Target, the outer membrane lipid asymmetry maintenance protein MlaD from Pseudomonadota, possibly one domain of it: MLNGYKIKARFDNIGGLKVKAAVTMAGVRIGRVSDITFDTGKYQAVVTMDVDGRYKTLPTDTSATILTAGLLGEQYVGLEPGAEEEYLKEGDTIRLTQSAIVLEKLIGQFVTSFAAGESKSK

Starting binder, a nanobody, numbered sequentially along the chain as the target is: EVQLVESGGGLVQTGDSLRLSCAASGSSLFLSTMAWFRQAPGKQRELVARVQYDGSAAYADFAKVRFTISRDTAKQTVYLQMSSLRPEDTAVYYCAVLVLARQYWGQGTQVTVSS

Nothing here was measured in a lab: the structures are computed, and each effect was called from how a structure prediction model scored the interface.

### Variant 1: L31Q + A101N

Both substitutions were in the binding loops. In CDR1, L31 packed on the target's I101 and L106, while its backbone hydrogen-bonded to Q98. In CDR3, A101 packed on T65 and L67.

Together they were predicted to weaken binding greatly, so the starting design was kept. The model found no reliable placement for this variant, so no new contacts can be read. Both changes put a polar side chain where a nonpolar one had met largely nonpolar target residues, a likely but unseparated cause.

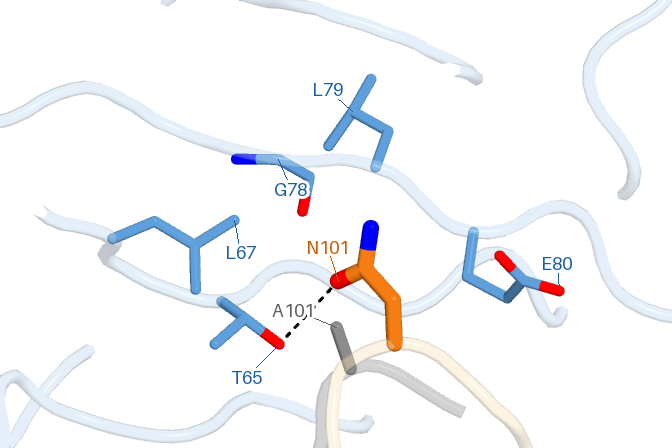
Close-up of A101N, with the old side chain gray, the new one orange and target residues, including T65, L67 and E80, blue. Throughout, dashed lines are the polar contacts of just the one model drawn; a bond that most other predictions lack is treated as absent in the text.

### Variant 2: V99N

V99, in CDR3, made only a marginal contact with the target's Q98. The substitution exchanged its nonpolar side chain for a polar amide.

The change was computed to be favorable, and N99 was carried forward. Yet N99 held no lasting contact with the target, so the contacts don't explain the gain.

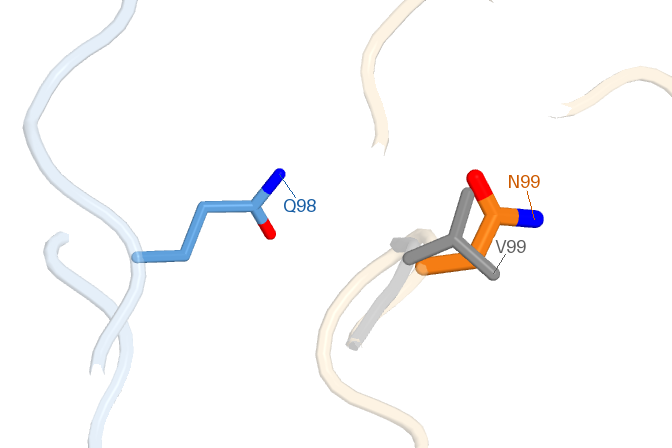
Close-up of V99N beside target residue Q98.

### Variant 3: S28N + A58Y

S28, in CDR1, had no lasting target contact. A58, in CDR2, lightly touched Q44 on a target strand.

This pair was predicted to strengthen binding and became the best design so far. Y58 packed on the target's K42 and Q44, while N28 still touched nothing steadily. Elsewhere, R50 gained a hydrogen bond to the backbone of R10, L98 gained a backbone hydrogen bond to Q98, and Q52 lost one to S99. The larger surface of tyrosine probably helped, though the two substitutions weren't tested apart.

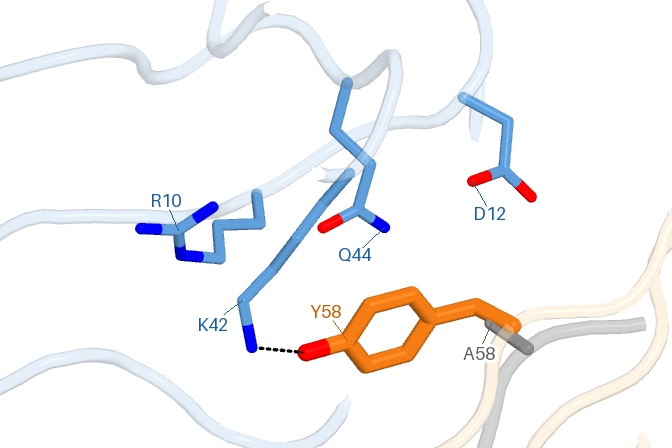
Close-up of A58Y with target residues R10, D12, K42 and Q44.

### Variant 4: R102D

In CDR3, R102 packed on the target's E80 and formed a salt bridge with it. This substitution, made alone, reversed the side chain's charge.

It was predicted to diminish binding severely, and R102 stayed. D102 had no lasting target contact. L98 also lost its backbone hydrogen bond to Q98, and A101 its packing on T65 and L67. Repulsion between two negative charges, D102 and E80, is the likely reason.

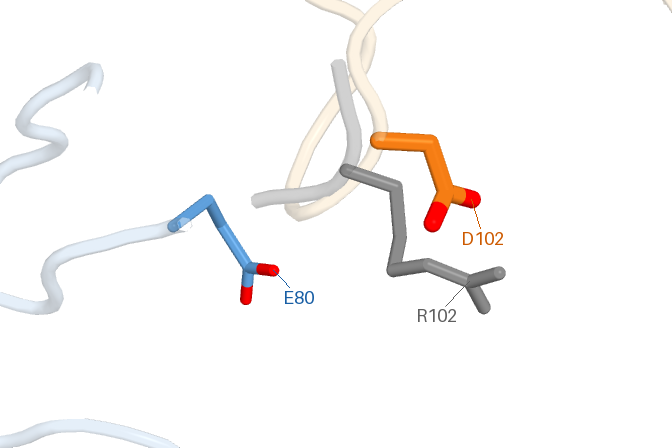
Close-up of R102D and target residue E80.

### Variant 5: A35T + Y53I + S56N

A35, in CDR1, brushed the target's L96. In CDR2, Y53 packed on I101 and K105, and its side chain hydrogen-bonded to the backbone of V102. S56, also in CDR2, sat lightly against D12.

The combination was computed to be strongly unfavorable and was dropped. With no dependable pose, its contacts can't be compared. Isoleucine lacks tyrosine's aromatic ring and hydroxyl, which may have mattered, but the three changes can't be separated.

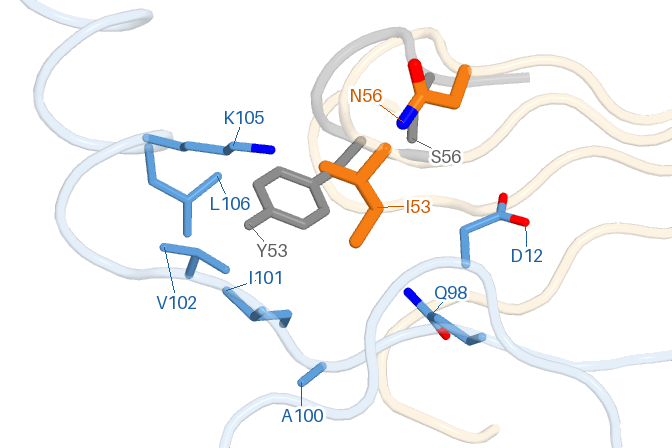
Close-up of Y53I and S56N with target residues including D12, I101, V102 and K105.

### Variant 6: F30I + Y53F + L100E

F30, in CDR1, packed on the target's L106, Q109 and F110. Y53 still packed on I101 and K105 and bonded to the backbone of V102. L100, in CDR3, grazed Q98.

This variant was predicted to weaken binding, so the best design so far was unchanged. I30 lost its steady contacts. F53 packed on I101 and L106, with a backbone hydrogen bond to Q109, while E100 still only grazed Q98. L98 lost its backbone bond to Q98. The missing aromatic contact at position 30 is one plausible cause among three changes.

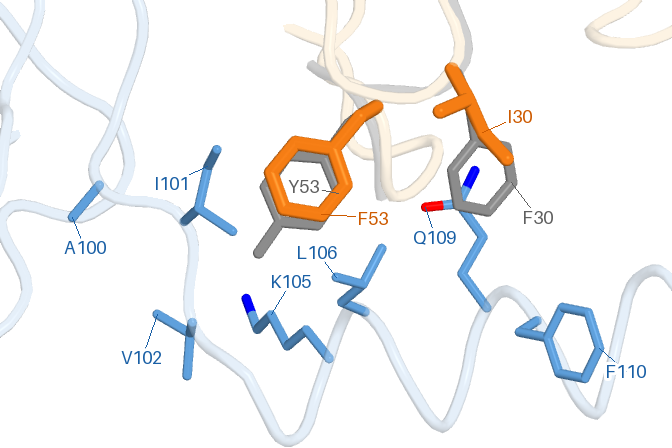
Close-up of Y53F and F30I with target residues including I101, V102, L106, Q109 and F110.

### Variant 7: Q52S + A96Y + L98E

In CDR2, Q52 hydrogen-bonded to the target's D12 and to the backbone of S99. In CDR3, A96 lay near L96, and L98 packed on S63, L96, T97 and Q98, with a backbone bond to Q98.

Binding was predicted to be greatly weakened, and all three original residues remained. The model gave no trustworthy pose. Placing a charge at position 98, where leucine had packed, is a likely contributor, but the trial doesn't isolate it.

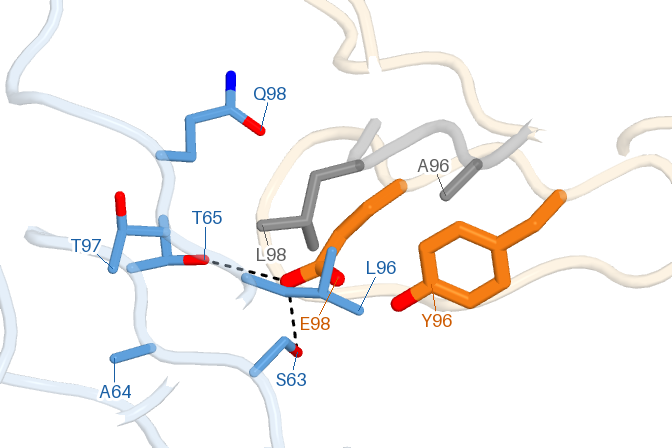
Close-up of L98E and A96Y with target residues including S63, L96, T97 and Q98.

### Variant 8: R50L + Y53A

Both positions lie in CDR2. R50 formed a salt bridge with the target's D12 and hydrogen-bonded to the backbone of R10. Y53 packed on I101 and K105 and bonded to the backbone of V102.

The pair was computed to be highly unfavorable, and neither change was kept. No reliable pose emerged. Leucine can't replace arginine's charge, and alanine has little of tyrosine's surface; either loss could be responsible.

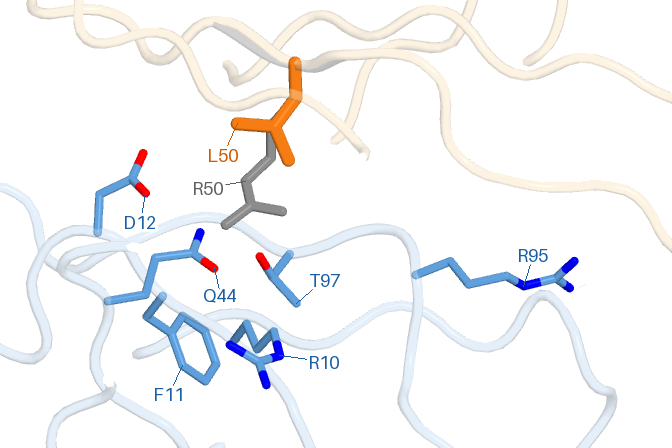
Close-up of R50L, laid onto the earlier design's pose, with target residues including R10, D12 and T97.

### Variant 9: S32A + Q52E + A101G

S32, in CDR1, skimmed the target's Q98. Q52 hydrogen-bonded to D12 and the backbone of S99, and A101 packed on T65 and L67.

Together these substitutions were predicted to boost binding, and all three were carried forward. E52 bonded to both the side chain and backbone of S99, but its negative charge lay close to D12's. G101 kept only light contacts with T65, E80 and Q98, and A32 still skimmed Q98. L100 gained a backbone bond to Q98, while R45 lost its salt bridge with E84. The contacts are mixed and don't show which change helped.

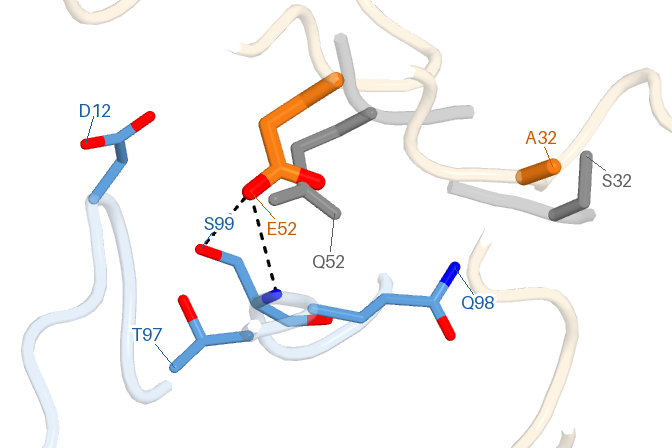
Close-up of Q52E and S32A with target residues D12, T97, Q98 and S99.

### Variant 10: R50E

R50 still paired with the target's D12 and bonded to the backbone of R10. Here it alone was changed, from a positive to a negative side chain.

The substitution was predicted to weaken binding, so R50 was retained. E50 hydrogen-bonded to T97 instead. That bond probably didn't make up for the lost salt bridge with D12.

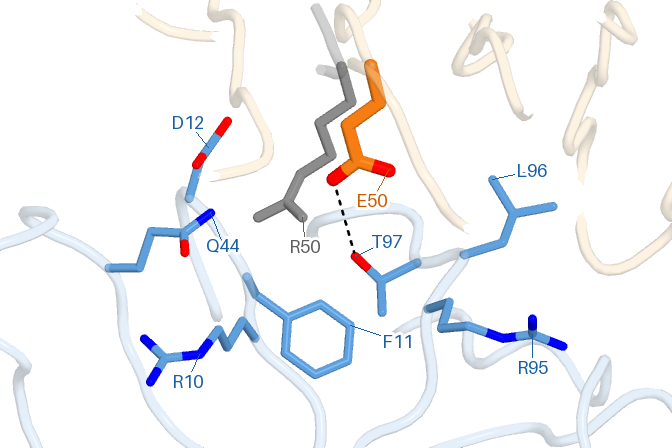
Close-up of R50E with target residues including R10, D12, L96 and T97.

### Variant 11: E52Q + D54Y + L98V

E52 bonded to S99 and lay near the like-charged D12. D54, also in CDR2, packed on the target's K105 and formed a salt bridge with it. L98 packed on S63, L96, T97 and Q98, with its backbone bonded to Q98.

This combination was predicted to diminish binding by a large margin and was set aside. Q52 bonded to and packed on D12. Y54 kept the packing on K105 but not the salt bridge, and the smaller V98 packed only on L96 and Q98. Q103 gained packing on E80. Lost charge pairing and lost packing may both have contributed.

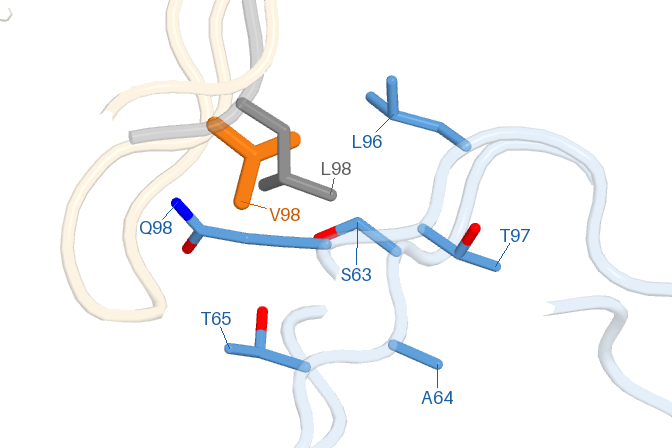
Close-up of L98V with target residues including S63, L96, T97 and Q98.

### Variant 12: L31A + Y53F

L31 packed on the target's I101 and bonded to Q98 through its backbone. Y53 packed on I101, K105 and Q109, with hydrogen bonds to the backbone of V102 and, from its own backbone, to Q109.

The pair was computed to be unfavorable, leaving the best design so far in place. A31 kept its backbone bond but lost the packing. F53 packed on I101, K105, L106 and Q109 without either hydrogen bond. T33 gained a bond to Q98 and Q103 packing on E80, while D54 lost packing on K105 and L100 its backbone bond to Q98. Alanine's smaller nonpolar surface may be part of the reason.

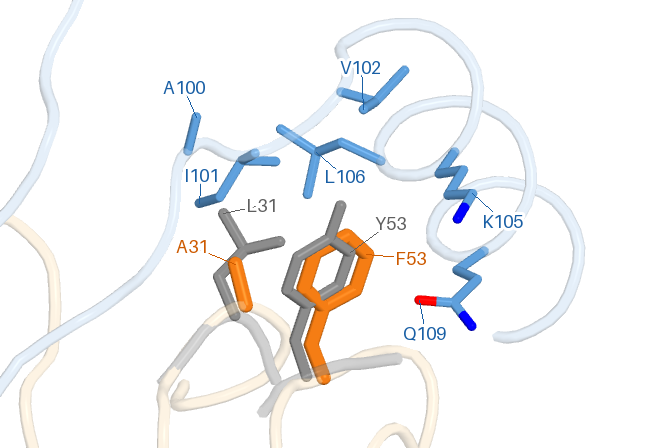
Close-up of Y53F and L31A with target residues including I101, V102, K105, L106 and Q109.

### Variant 13: F30L + T33N

Both substitutions were in CDR1. F30 packed on the target's L106 and Q109, and T33 packed on Q98.

Binding was predicted to be much weaker, and the original pair stayed. L30 had no lasting contact. N33 still packed on Q98 and added a hydrogen bond to the backbone of T97. R102 gained a backbone bond to E80, but L98 lost its own to Q98. Loss of phenylalanine's aromatic surface is a plausible factor, not an isolated one.

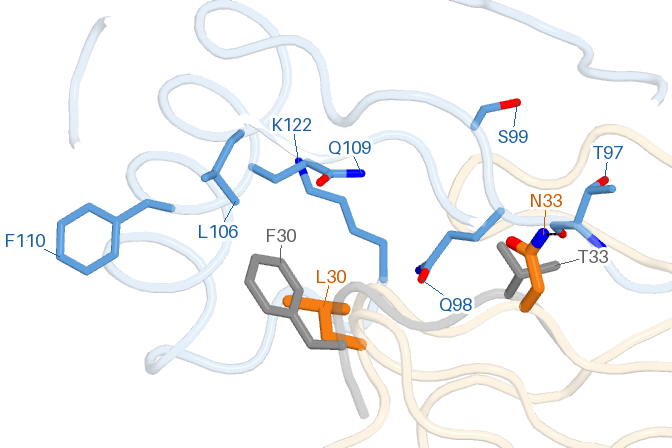
Close-up of T33N and F30L with target residues including T97, Q98, L106 and Q109.

### Variant 14: Q103K

In CDR3, Q103's side chain hydrogen-bonded to S63 and to the backbones of D61 and E80. It also packed on S63, and its own backbone bonded to E80.

This single substitution was predicted to weaken binding, and Q103 was kept. K103 retained the side-chain bond to D61's backbone and its own backbone bond to E80, and packed on S63 and L96. It lost the side-chain bonds to S63 and the backbone of E80, the probable reason for the result.

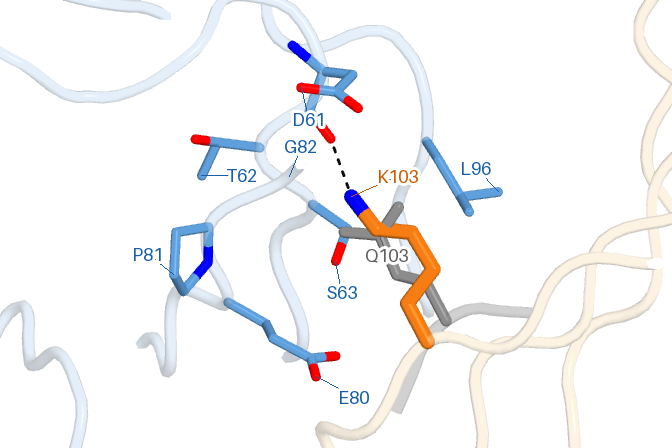
Close-up of Q103K with target residues including D61, S63, E80 and L96.

### Variant 15: Y53W + S56T + R102Y

Y53 packed on the target's I101, K105 and Q109 and bonded to the backbone of V102, with a backbone bond to Q109. S56 lay lightly against D12. R102 packed on E80 and formed a salt bridge with it.

The trio was predicted to strengthen binding and became the best design so far. W53 packed on K105, L106 and Q109 without the earlier hydrogen bonds. T56 packed on D12, while Y102 only skimmed E80. Tryptophan's large aromatic surface may have offset the lost bonds, but no single substitution can be credited.

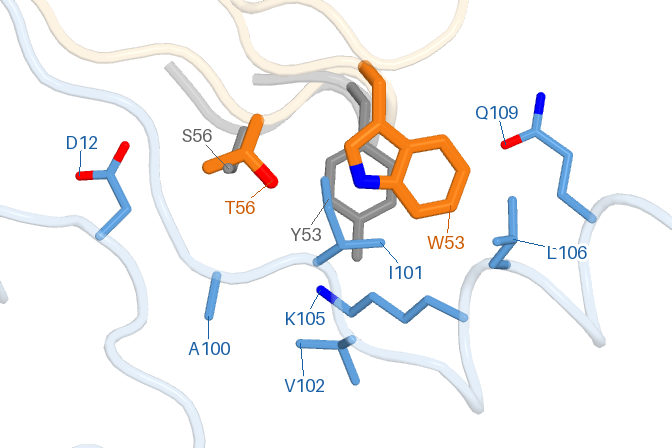
Close-up of Y53W and S56T with target residues including D12, K105, L106 and Q109.

### Variant 16: G101F

G101 had light contacts with the target's T65, E80 and Q98. This lone substitution put a large aromatic side chain in place of the smallest residue.

It was computed to be very unfavorable, so G101 remained. F101 packed on L67, and L100 gained a backbone bond to T65. But L98 lost its backbone bond to Q98, and Q103 its own to E80. The added bulk probably disturbed the loop.

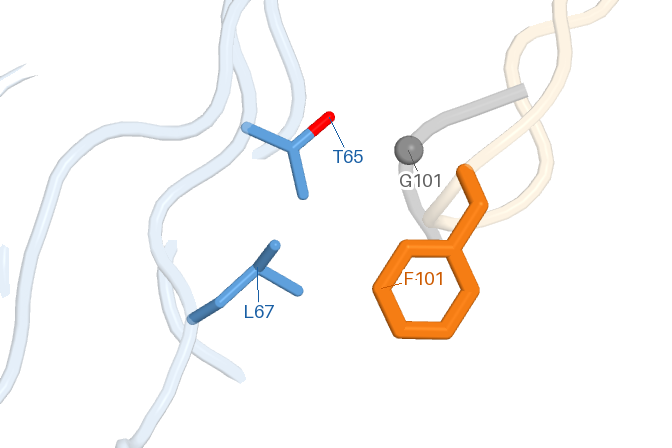
Close-up of G101F with target residues T65 and L67.

### Variant 17: T33L + W53F + Q103L

T33 packed on the target's Q98, and W53 on K105, L106 and Q109. Q103 bonded to S63 and the backbones of D61 and E80, packed on S63, and bonded to E80 through its own backbone.

The combination was predicted to weaken binding greatly and was not adopted. No dependable pose was available. Leucine can't make glutamine's side-chain hydrogen bonds, a likely contributor that this trial can't separate from the others.

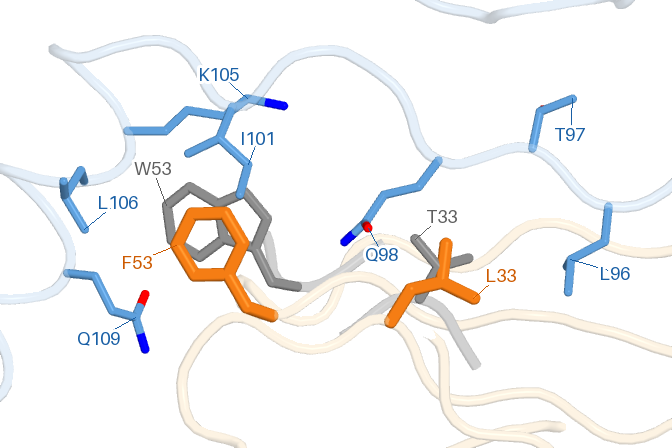
Close-up of W53F and T33L with target residues including Q98, K105, L106 and Q109.

### The final design

The overall best was the variant that introduced Y53W + S56T + R102Y, built on the earlier favorable changes. Its binding is predicted to be far stronger than the starting design's.

Final binder: EVQLVESGGGLVQTGDSLRLSCAASGSNLFLATMAWFRQAPGKQRELVARVEWDGTAYYADFAKVRFTISRDTAKQTVYLQMSSLRPEDTAVYYCAVLNLGYQYWGQGTQVTVSS

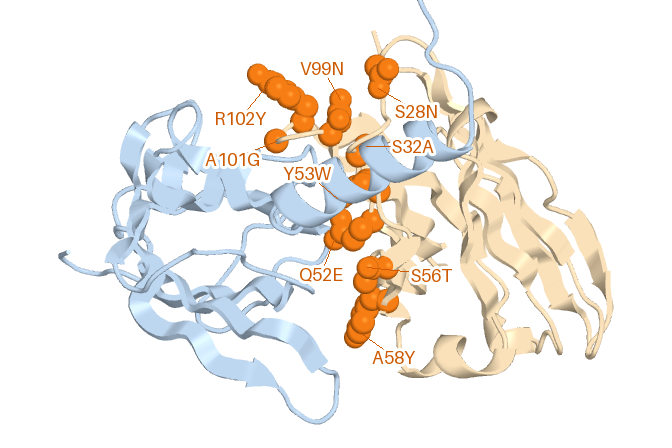
The whole final complex, with the target pale blue, the binder pale orange and side chains that differ from the start shown as orange spheres.

### What this target wants from a binder

The predictions favor matching the target's charges. R50 suits D12, and D54 suits K105. Reversing the charge at 50 was unfavorable on its own; the evidence at 54 comes from a combined variant. Position 102 should not be negative beside E80, though it need not be positive, since tyrosine appeared in the final design.

Around I101 and the K105, L106 and Q109 helix, the predictions favor nonpolar or aromatic surface: leucine at 31, phenylalanine at 30 and a large aromatic at 53, with tryptophan in the best design. Every replacement tried at 30 and 31 was unfavorable, but always alongside other changes. Leucine at 98 likewise seems suited to S63, L96, T97 and Q98; smaller or charged replacements appeared only in unfavorable combinations.

Position 103 favors glutamine, whose side chain hydrogen-bonds to S63 and the backbones of D61 and E80. Position 101 favors a very small residue: phenylalanine alone was highly unfavorable, while glycine was part of a favorable set. Tyrosine at 58 and glutamate at 52 also arrived in favorable sets, so their separate value remains uncertain. The benefit of asparagine at 99 was isolated, but its cause is unclear.